A helix flanked by loops poses a mixed chemical problem: a binder must cover exposed hydrocarbon while leaving nearby charges and backbone groups with partners or water. This site on the archaeal probable transcription termination protein NusA offers leucines and methionines alongside lysine, glutamate and serines. The binder is a nanobody (VHH). All structures and effects on binding here are computed predictions, not measurements.

Target sequence: MMELNNDDLKALSTFESLTGAQAADVLITEHAVVFLVPREDMGKAIGAKGANITRVRQAFGRQVLVFEDNSDMEQFLRALFAPIPITNINVHEKMNSKTVYVTVEEQNRGAAIGKGGERIKVQRALLQRKFGCDLKLVAH

Starting nanobody: QLQLVESGGGLVQAGGSLRLSCTASGSAQAMGWFRQGPGKEREFVAVIFSRGGFTYYVDSVKGRFTISRDNAKNTLYLQMNSLKSEDTAVYYCAAIDKEDLDKIYWGKGTRVTVSS

Predicted complex (target, then binder):
Amino acid sequence: MMELNNDDLKALSTFESLTGAQAADVLITEHAVVFLVPREDMGKAIGAKGANITRVRQAFGRQVLVFEDNSDMEQFLRALFAPIPITNINVHEKMNSKTVYVTVEEQNRGAAIGKGGERIKVQRALLQRKFGCDLKLVAH
Amino acid sequence: QLQLVESGGGLVQAGGSLRLSCTASGSAQAMGWFRQGPGKEREFVAVIFSRGGFTYYVDSVKGRFTISRDNAKNTLYLQMNSLKSEDTAVYYCAAIDKEDLDKIYWGKGTRVTVSS
Repeated sequence: MMELNNDDLKALSTFESLTGAQAADVLITEHAVVFLVPREDMGKAIGAKGANITRVRQAFGRQVLVFEDNSDMEQFLRALFAPIPITNINVHEKMNSKTVYVTVEEQNRGAAIGKGGERIKVQRALLQRKFGCDLKLVAH
Repeated sequence: QLQLVESGGGLVQAGGSLRLSCTASGSAQAMGWFRQGPGKEREFVAVIFSRGGFTYYVDSVKGRFTISRDNAKNTLYLQMNSLKSEDTAVYYCAAIDKEDLDKIYWGKGTRVTVSS
């Protein structure tokens, strides 16, 4: 369910002003500002040689992450985890609850979790916001 | 200072329609609507950005509400169709300043009451 507060609106305004791209969603965490951007707008979001995303990062003065939005869950997850390969995706449904198990190779577990768990927290939040699913990481 | 004046609120039966207007004293980077129902916190409803005309809606109003803007008149509209009792709220116009994007201006609100 999309809920935007004042800070979200300001972030979207700054992003649109600097890039001309429409974000499908914005997520502001303690450490980063995260934008979901439709595939057709990714070029505008990044800009020639990264010029637009560089301006965005400078304007926020903090980490900015841009992920491709996609209505297909598998493609969405692969974009969120890139460049980390996903080896398997399992969806478990119980009543009105969905949990998605994403498998990566064991050597990629740390990278997928990220420092302090920051990466996996963002990925889990985005999956919940877009598809209403919980995310569990499995490593082999 | 950007000034915002809302109008168009009123009493309407469930399933009915209303059109809200908000006239701004100048141009804005984005304009939108928030609402505050009885005993609830103010919540986002819809926004439209000046560049590109991008719109965003809260999920509960998608397909029922349409935000639009007349740039020549500096006027923002919210067309509200298929109204439900849970849409009862004071509706506030909001605008983001073109020069200071951290600055948001608010109208004083217009009341919408949806009766069953």

Numbering is sequential along each chain, not an antibody scheme. Changes are always in the binder and are made on the current lead, the best design so far.

## Mutant 1: Tyr56Trp

Tyr56 lies against target Met2 and Leu12 and hydrogen-bonds to the Ala23 backbone. Tyr56Trp is predicted to disfavor binding. No reliable pose emerges; the larger indole probably cannot reproduce the phenol's fit and hydrogen bond.

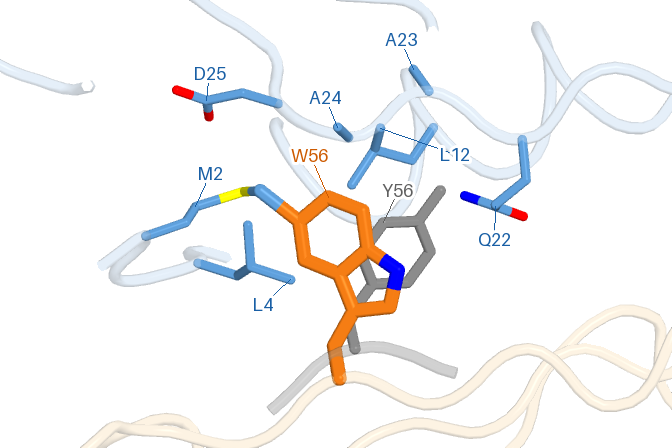
Tyr56Trp near target Met2, Leu12 and Ala23, with the old side chain gray, the new orange and target residues blue. Dashes in these pictures mark polar contacts in a single prediction; the text follows the consensus of the predictions, so the two can differ.

## Mutant 2: Phe54Thr, Ile96Val

Phe54 covers target Glu16, Gly20, Ala21 and Gln22, while Ile96 touches Leu9 and Ser13. After both changes, the binder is expected to lose affinity relative to the current lead. Its placement is uncertain. Both shed nonpolar surface, so either could be responsible.

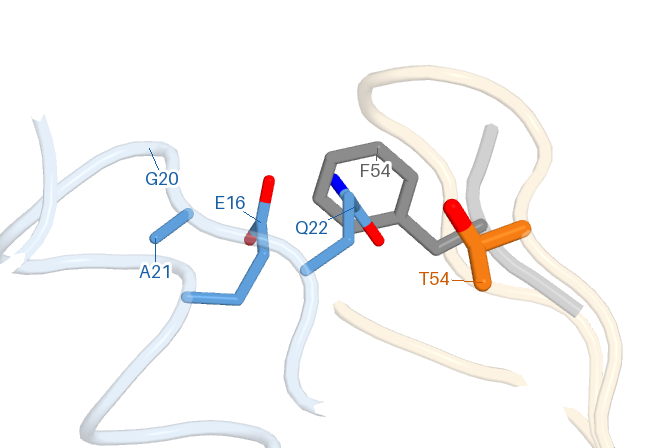
Phe54Thr beside target Glu16, Gly20, Ala21 and Gln22.

## Mutant 3: Phe54Ile

This time only the ring over target Glu16 and Gly20 to Gln22 is replaced. Predicted binding for Phe54Ile seems weaker than for the current lead. The new contacts are unresolved, but a branched chain may cover this particular patch less well than a flat ring.

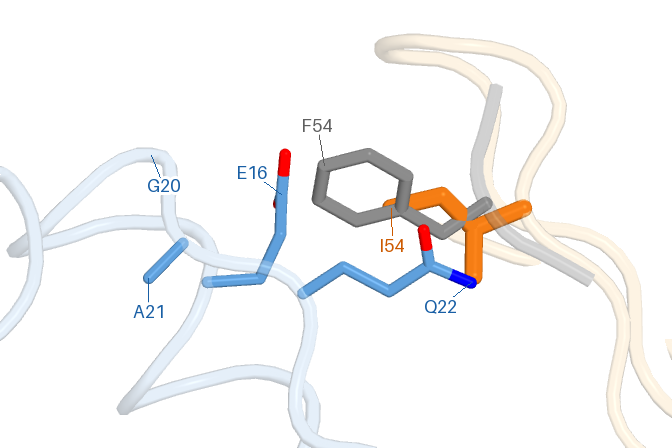
Phe54Ile beside target Glu16, Gly20, Ala21 and Gln22.

## Mutant 4: Phe54Gly, Leu101Tyr

Phe54 rests on that same patch, and Leu101 meets target Thr14. As a result of these changes, computed affinity falls sharply. No dependable pose remains. Glycine plausibly gives up packing and loosens the loop, though the bulky tyrosine may also contribute.

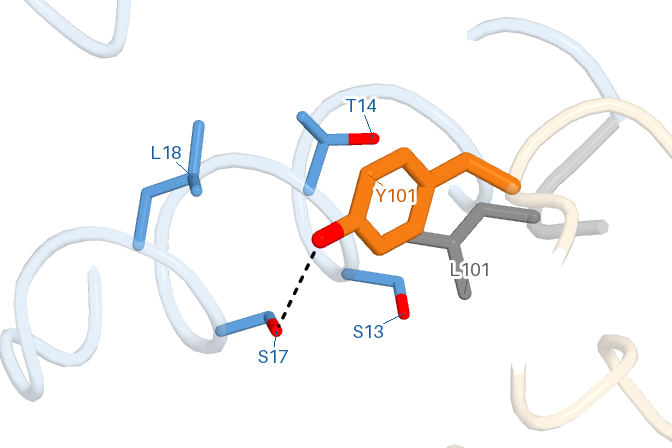
Leu101Tyr near target Ser13, Thr14, Ser17 and Leu18.

## Mutant 5: Val47Ile, Leu101Ser

Val47 touches target Leu9, and Leu101 touches Thr14. Together, the changes are predicted to disfavor binding. Ile47 still meets Leu9, Ser101 hydrogen-bonds to target Ser13, and binder Gln29 moves its hydrogen bond from target Glu16 to Ser13. The new bonds may not repay the lost contacts.

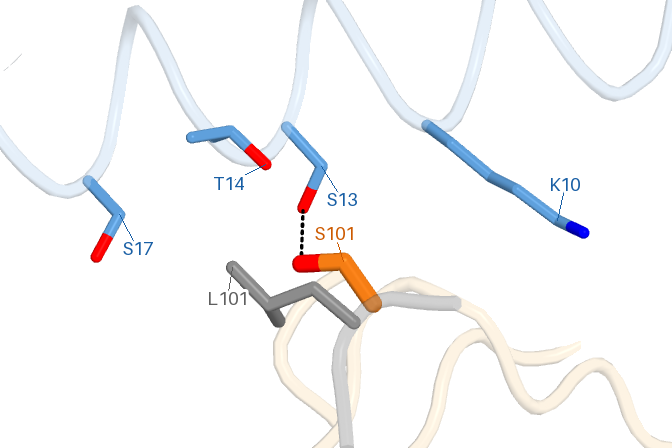
Leu101Ser near target Lys10, Ser13 and Thr14.

## Mutant 6: Phe49Tyr, Tyr56Thr

Phe49 sits on target Leu12, Ser13 and Glu16, while Tyr56 spans Met2, Leu12 and the Ala23 backbone. After both changes, the binder shows a large predicted loss in affinity. It cannot be placed reliably. Threonine is probably too short to reach Ala23, but the added hydroxyl at 49 could also matter.

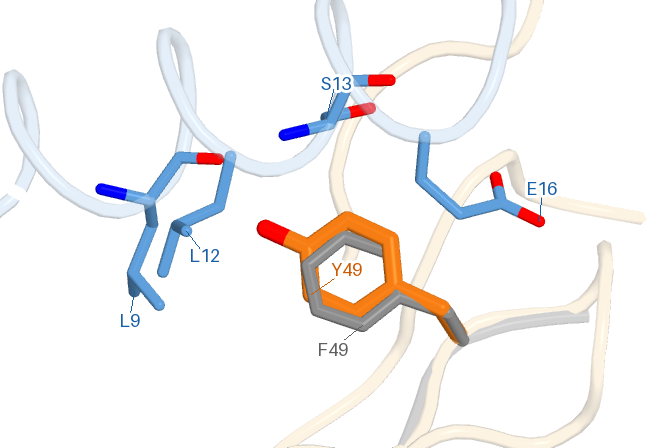
Phe49Tyr laid onto the earlier pose, near target Leu12, Ser13 and Glu16.

## Mutant 7: Phe49Leu, Arg51Gly

Phe49 contacts target Leu12, Ser13 and Glu16; Arg51 leans on Glu16 and hydrogen-bonds to the Ser17 backbone. Modelled binding seems stronger than for the current lead, and both changes are carried forward.

Leu49 touches target Glu16 and Gln22, and the Gly51 backbone bonds to Glu16. Binder Gln29 gains packing on target Ser13 and Ser17, binder Phe44 trades Leu9 for Glu3, and binder Phe54 leaves Glu16 and Gly20. The smaller residues may let the loop settle differently, though neither can be credited alone.

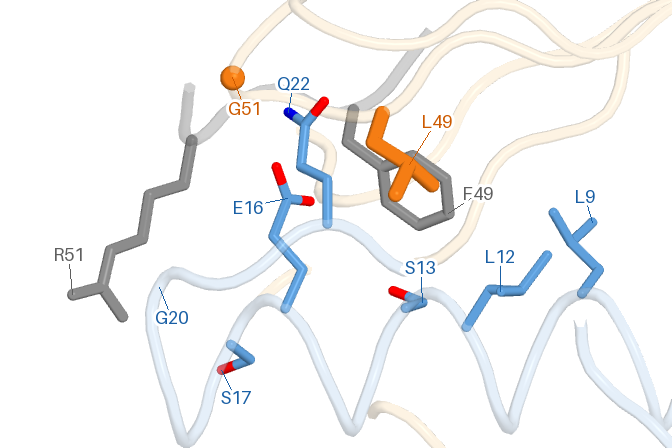
Phe49Leu and Arg51Gly near target Leu12, Glu16, Ser17 and Gln22.

## Mutant 8: Phe54Asn, Leu101Ile

Phe54 now contacts target Gln22 and Pro38, with a backbone hydrogen bond to Gln22; Leu101 only grazes Lys10, Thr14 and Ser17. With these changes, predicted affinity decreases. Asn54 touches Gln22 and bonds to Glu16 but misses Pro38, while Ile101 remains peripheral. Binder Gln29 loses its Glu16 bond, suggesting that polar partners are reshuffled at the expense of nonpolar packing.

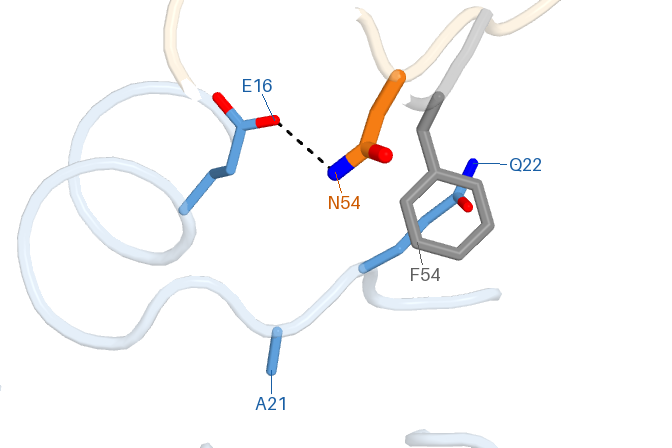
Phe54Asn near target Glu16 and Gln22, with the old binder laid onto the new pose.

## Mutant 9: Tyr56Lys

Tyr56 now lies against target Leu4 and Leu12, still bonded to the Ala23 backbone. Tyr56Lys is predicted to strongly disfavor binding. Lysine touches target Met2 and Leu4 and forms a salt bridge with Asp25, which apparently cannot replace the Leu12 packing and Ala23 bond.

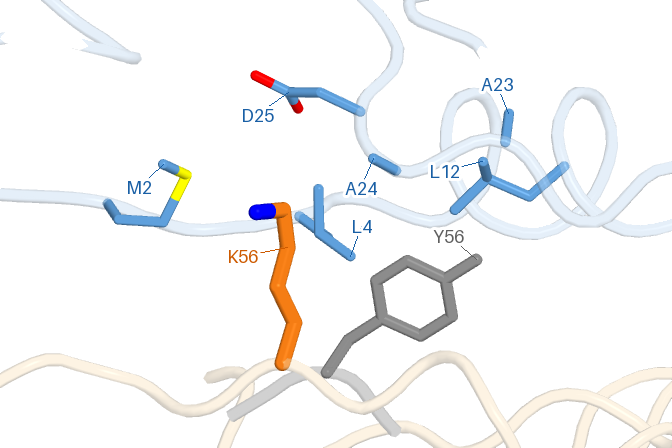
Tyr56Lys among target Leu4, Leu12, Ala23 and Asp25.

## Mutant 10: Tyr56Val, Asp102Thr

Tyr56 engages target Leu4, Leu12 and Ala23, and the Asp102 backbone hydrogen-bonds to Lys10. After both changes, the binder is expected to lose much affinity. No trustworthy pose results. Valine lacks tyrosine's reach and hydroxyl, a likely cause, although threonine's share is unknown.

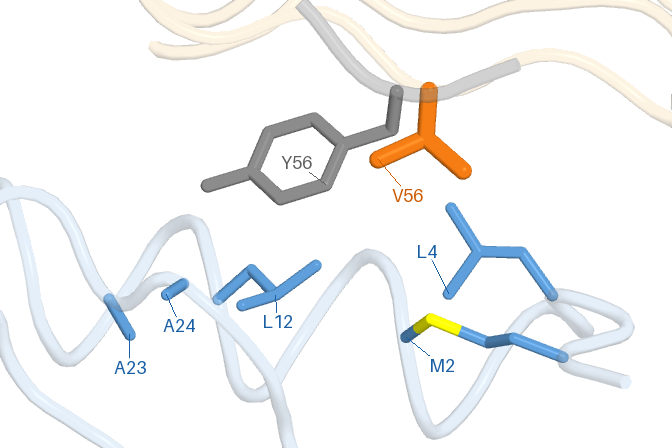
Tyr56Val near target Leu4, Leu12 and Ala23.

## Mutant 11: Leu49Gly

Leu49 rests against target Glu16 and Gln22. Computed binding for Leu49Gly seems far weaker than for the current lead. The complex is poorly defined; removing the side chain probably leaves a gap and makes the backbone more flexible.

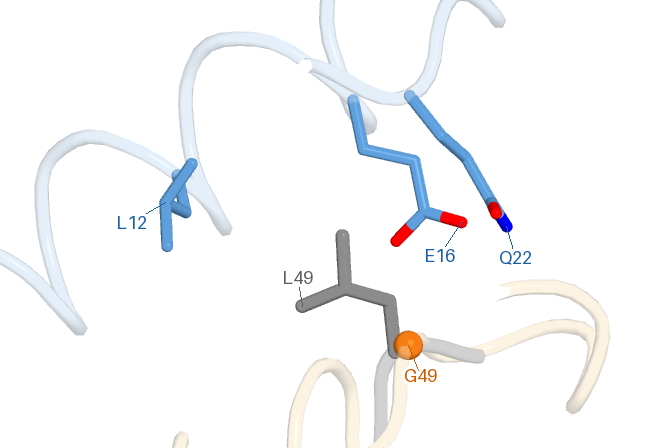
Leu49Gly laid onto the earlier pose, near target Leu12, Glu16 and Gln22.

## Mutant 12: Ile96Lys

Ile96 contacts target Leu9, Lys10 and Ser13. As a result of Ile96Lys, predicted affinity drops steeply. There is no reliable pose to inspect, but a positive charge beside Leu9 and Lys10 would likely suffer both desolvation and repulsion.

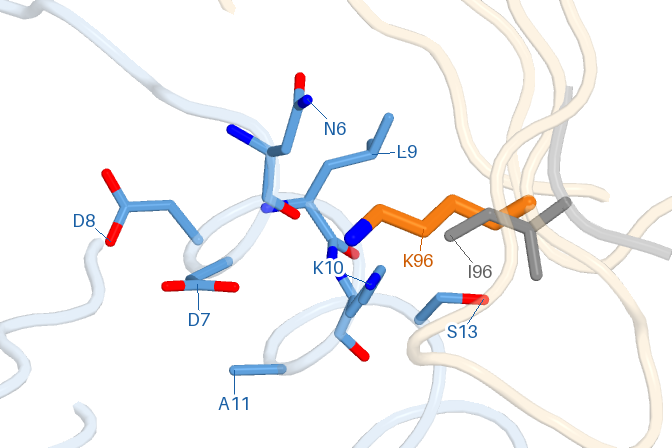
Ile96Lys laid onto the earlier pose, near target Leu9, Lys10 and Ser13.

## Mutant 13: Leu49His, Gly53Asn

Leu49 meets target Glu16 and Gln22, and the Gly53 backbone bonds to Gln22. The pair is predicted to strongly disfavor binding. The new geometry is uncertain. A polar ring may fit poorly at 49, or asparagine may resist a backbone shape that glycine allows.

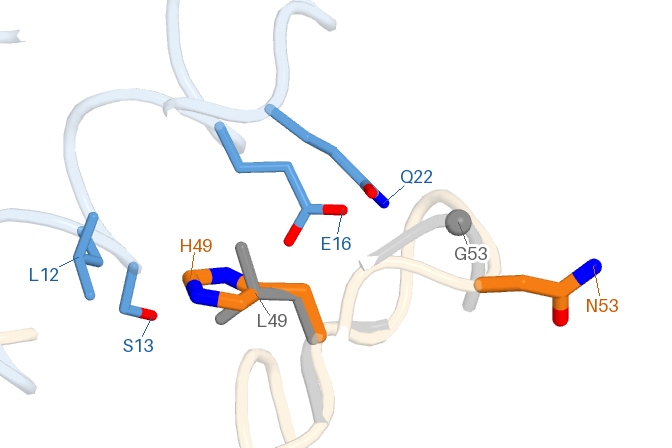
Leu49His and Gly53Asn laid onto the earlier pose, near target Glu16 and Gln22.

## Mutant 14: Phe54Ile

In the current lead, Phe54 lies against target Gln22 and Pro38. After Phe54Ile, the binder shows a predicted gain in affinity, and the change is kept.

Ile54 retains both neighbors and adds target Ala24, while binder Phe44 and Val47 pick up target Met2 and Leu4, respectively. The same change loses in mutant 3, before Phe49Leu and Arg51Gly. That pair apparently shifts position 54 onto a patch better suited to a branched chain.

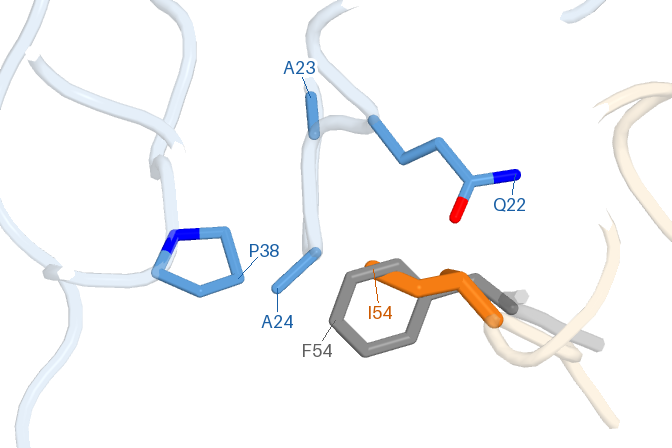
Phe54Ile beside target Gln22, Ala24 and Pro38.

## Mutant 15: Gln29Lys

Gln29 lies along target Ser13 and Ser17 and hydrogen-bonds to Glu16. Modelled binding for Gln29Lys seems weaker than for the current lead. Lysine only brushes the serines and forms no salt bridge with Glu16, and binder Ile54 loses target Ala24. The amide's fit probably matters more than complementary charge.

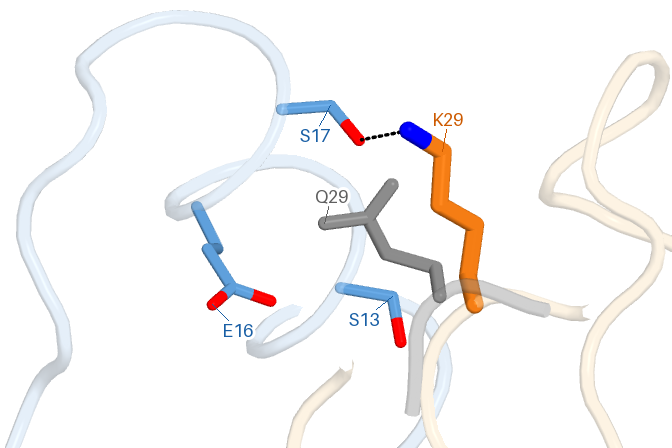
Gln29Lys near target Ser13, Glu16 and Ser17.

## Mutant 16: Leu49Trp

Leu49 still contacts target Glu16 and Gln22. As a result of Leu49Trp, computed affinity decreases greatly. No convincing pose forms, and the indole is plausibly too large for the space.

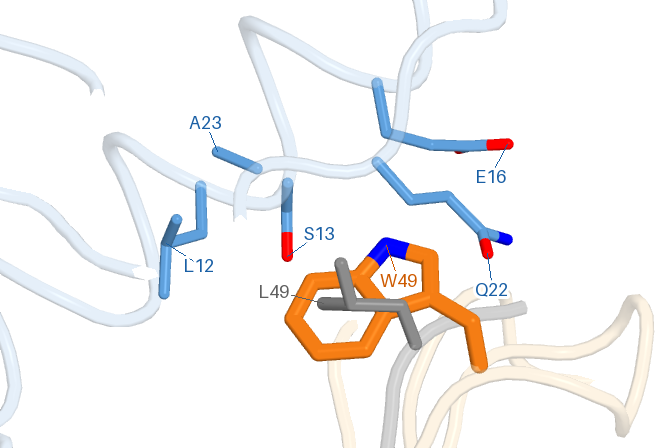
Leu49Trp laid onto the earlier pose, near target Leu12, Glu16 and Gln22.

## Mutant 17: Ser50Arg, Asp102Ser

Ser50 hydrogen-bonds to target Glu16 through both backbone and side chain, and the Asp102 backbone bonds to Lys10. Together, the changes are predicted to favor binding, and both are kept.

Both backbone bonds persist, but Arg50 makes no salt bridge. Binder Phe34, Leu49 and Leu101 gain target Leu9, Leu12 and Ser13, respectively, while binder Ala30 loses Leu9 and binder Val47 loses Leu4. Repacking may help, but the contacts do not clearly explain the gain.

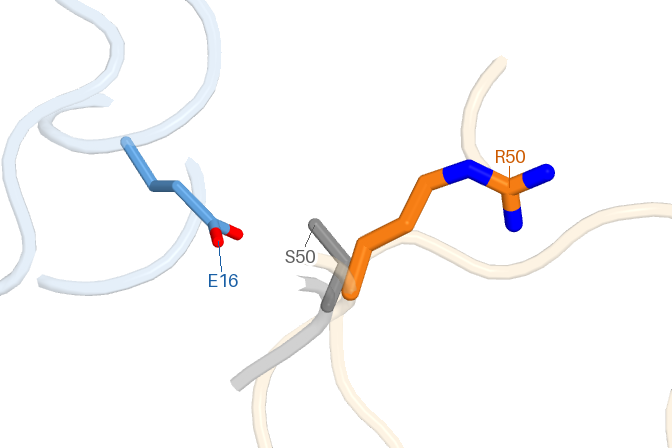
Ser50Arg beside target Glu16.

## What the target wants

The best design is mutant 17, carrying Phe49Leu, Ser50Arg, Arg51Gly, Phe54Ile and Asp102Ser. Its interface is confidently modelled, and its predicted binding is far better than the starting nanobody's.

Final sequence: QLQLVESGGGLVQAGGSLRLSCTASGSAQAMGWFRQGPGKEREFVAVILRGGGITYYVDSVKGRFTISRDNAKNTLYLQMNSLKSEDTAVYYCAAIDKEDLSKIYWGKGTRVTVSS

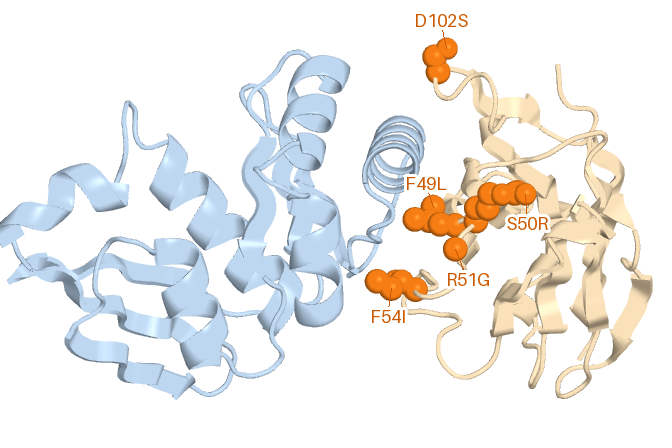
The final complex, with the target pale blue, the binder pale orange and side chains that differ from the start as orange spheres.

The predictions favor tyrosine at binder position 56, covering target Leu4 and Leu12 while bonding to the Ala23 backbone. They favor medium-sized nonpolar side chains in binder Leu49, against target Leu12, Glu16 and Gln22, and binder Ile96, against Leu9, Lys10 and Ser13. Position 54 also prefers hydrocarbon: phenylalanine in the starting loop, isoleucine once Leu49 and Gly51 are present.

The favored polar contacts are hydrogen bonds. Binder Gln29 and the backbone at 50 and 51 engage target Glu16, the backbone at 53 and 54 engages Gln22, and that at 102 engages Lys10.

The predictions argue against replacing Tyr56, against glycine or tryptophan at 49, and against lysine at 29, 56 or 96, even where a salt bridge forms. Small or polar residues at 54 also look unfavorable, though they appear only in paired changes.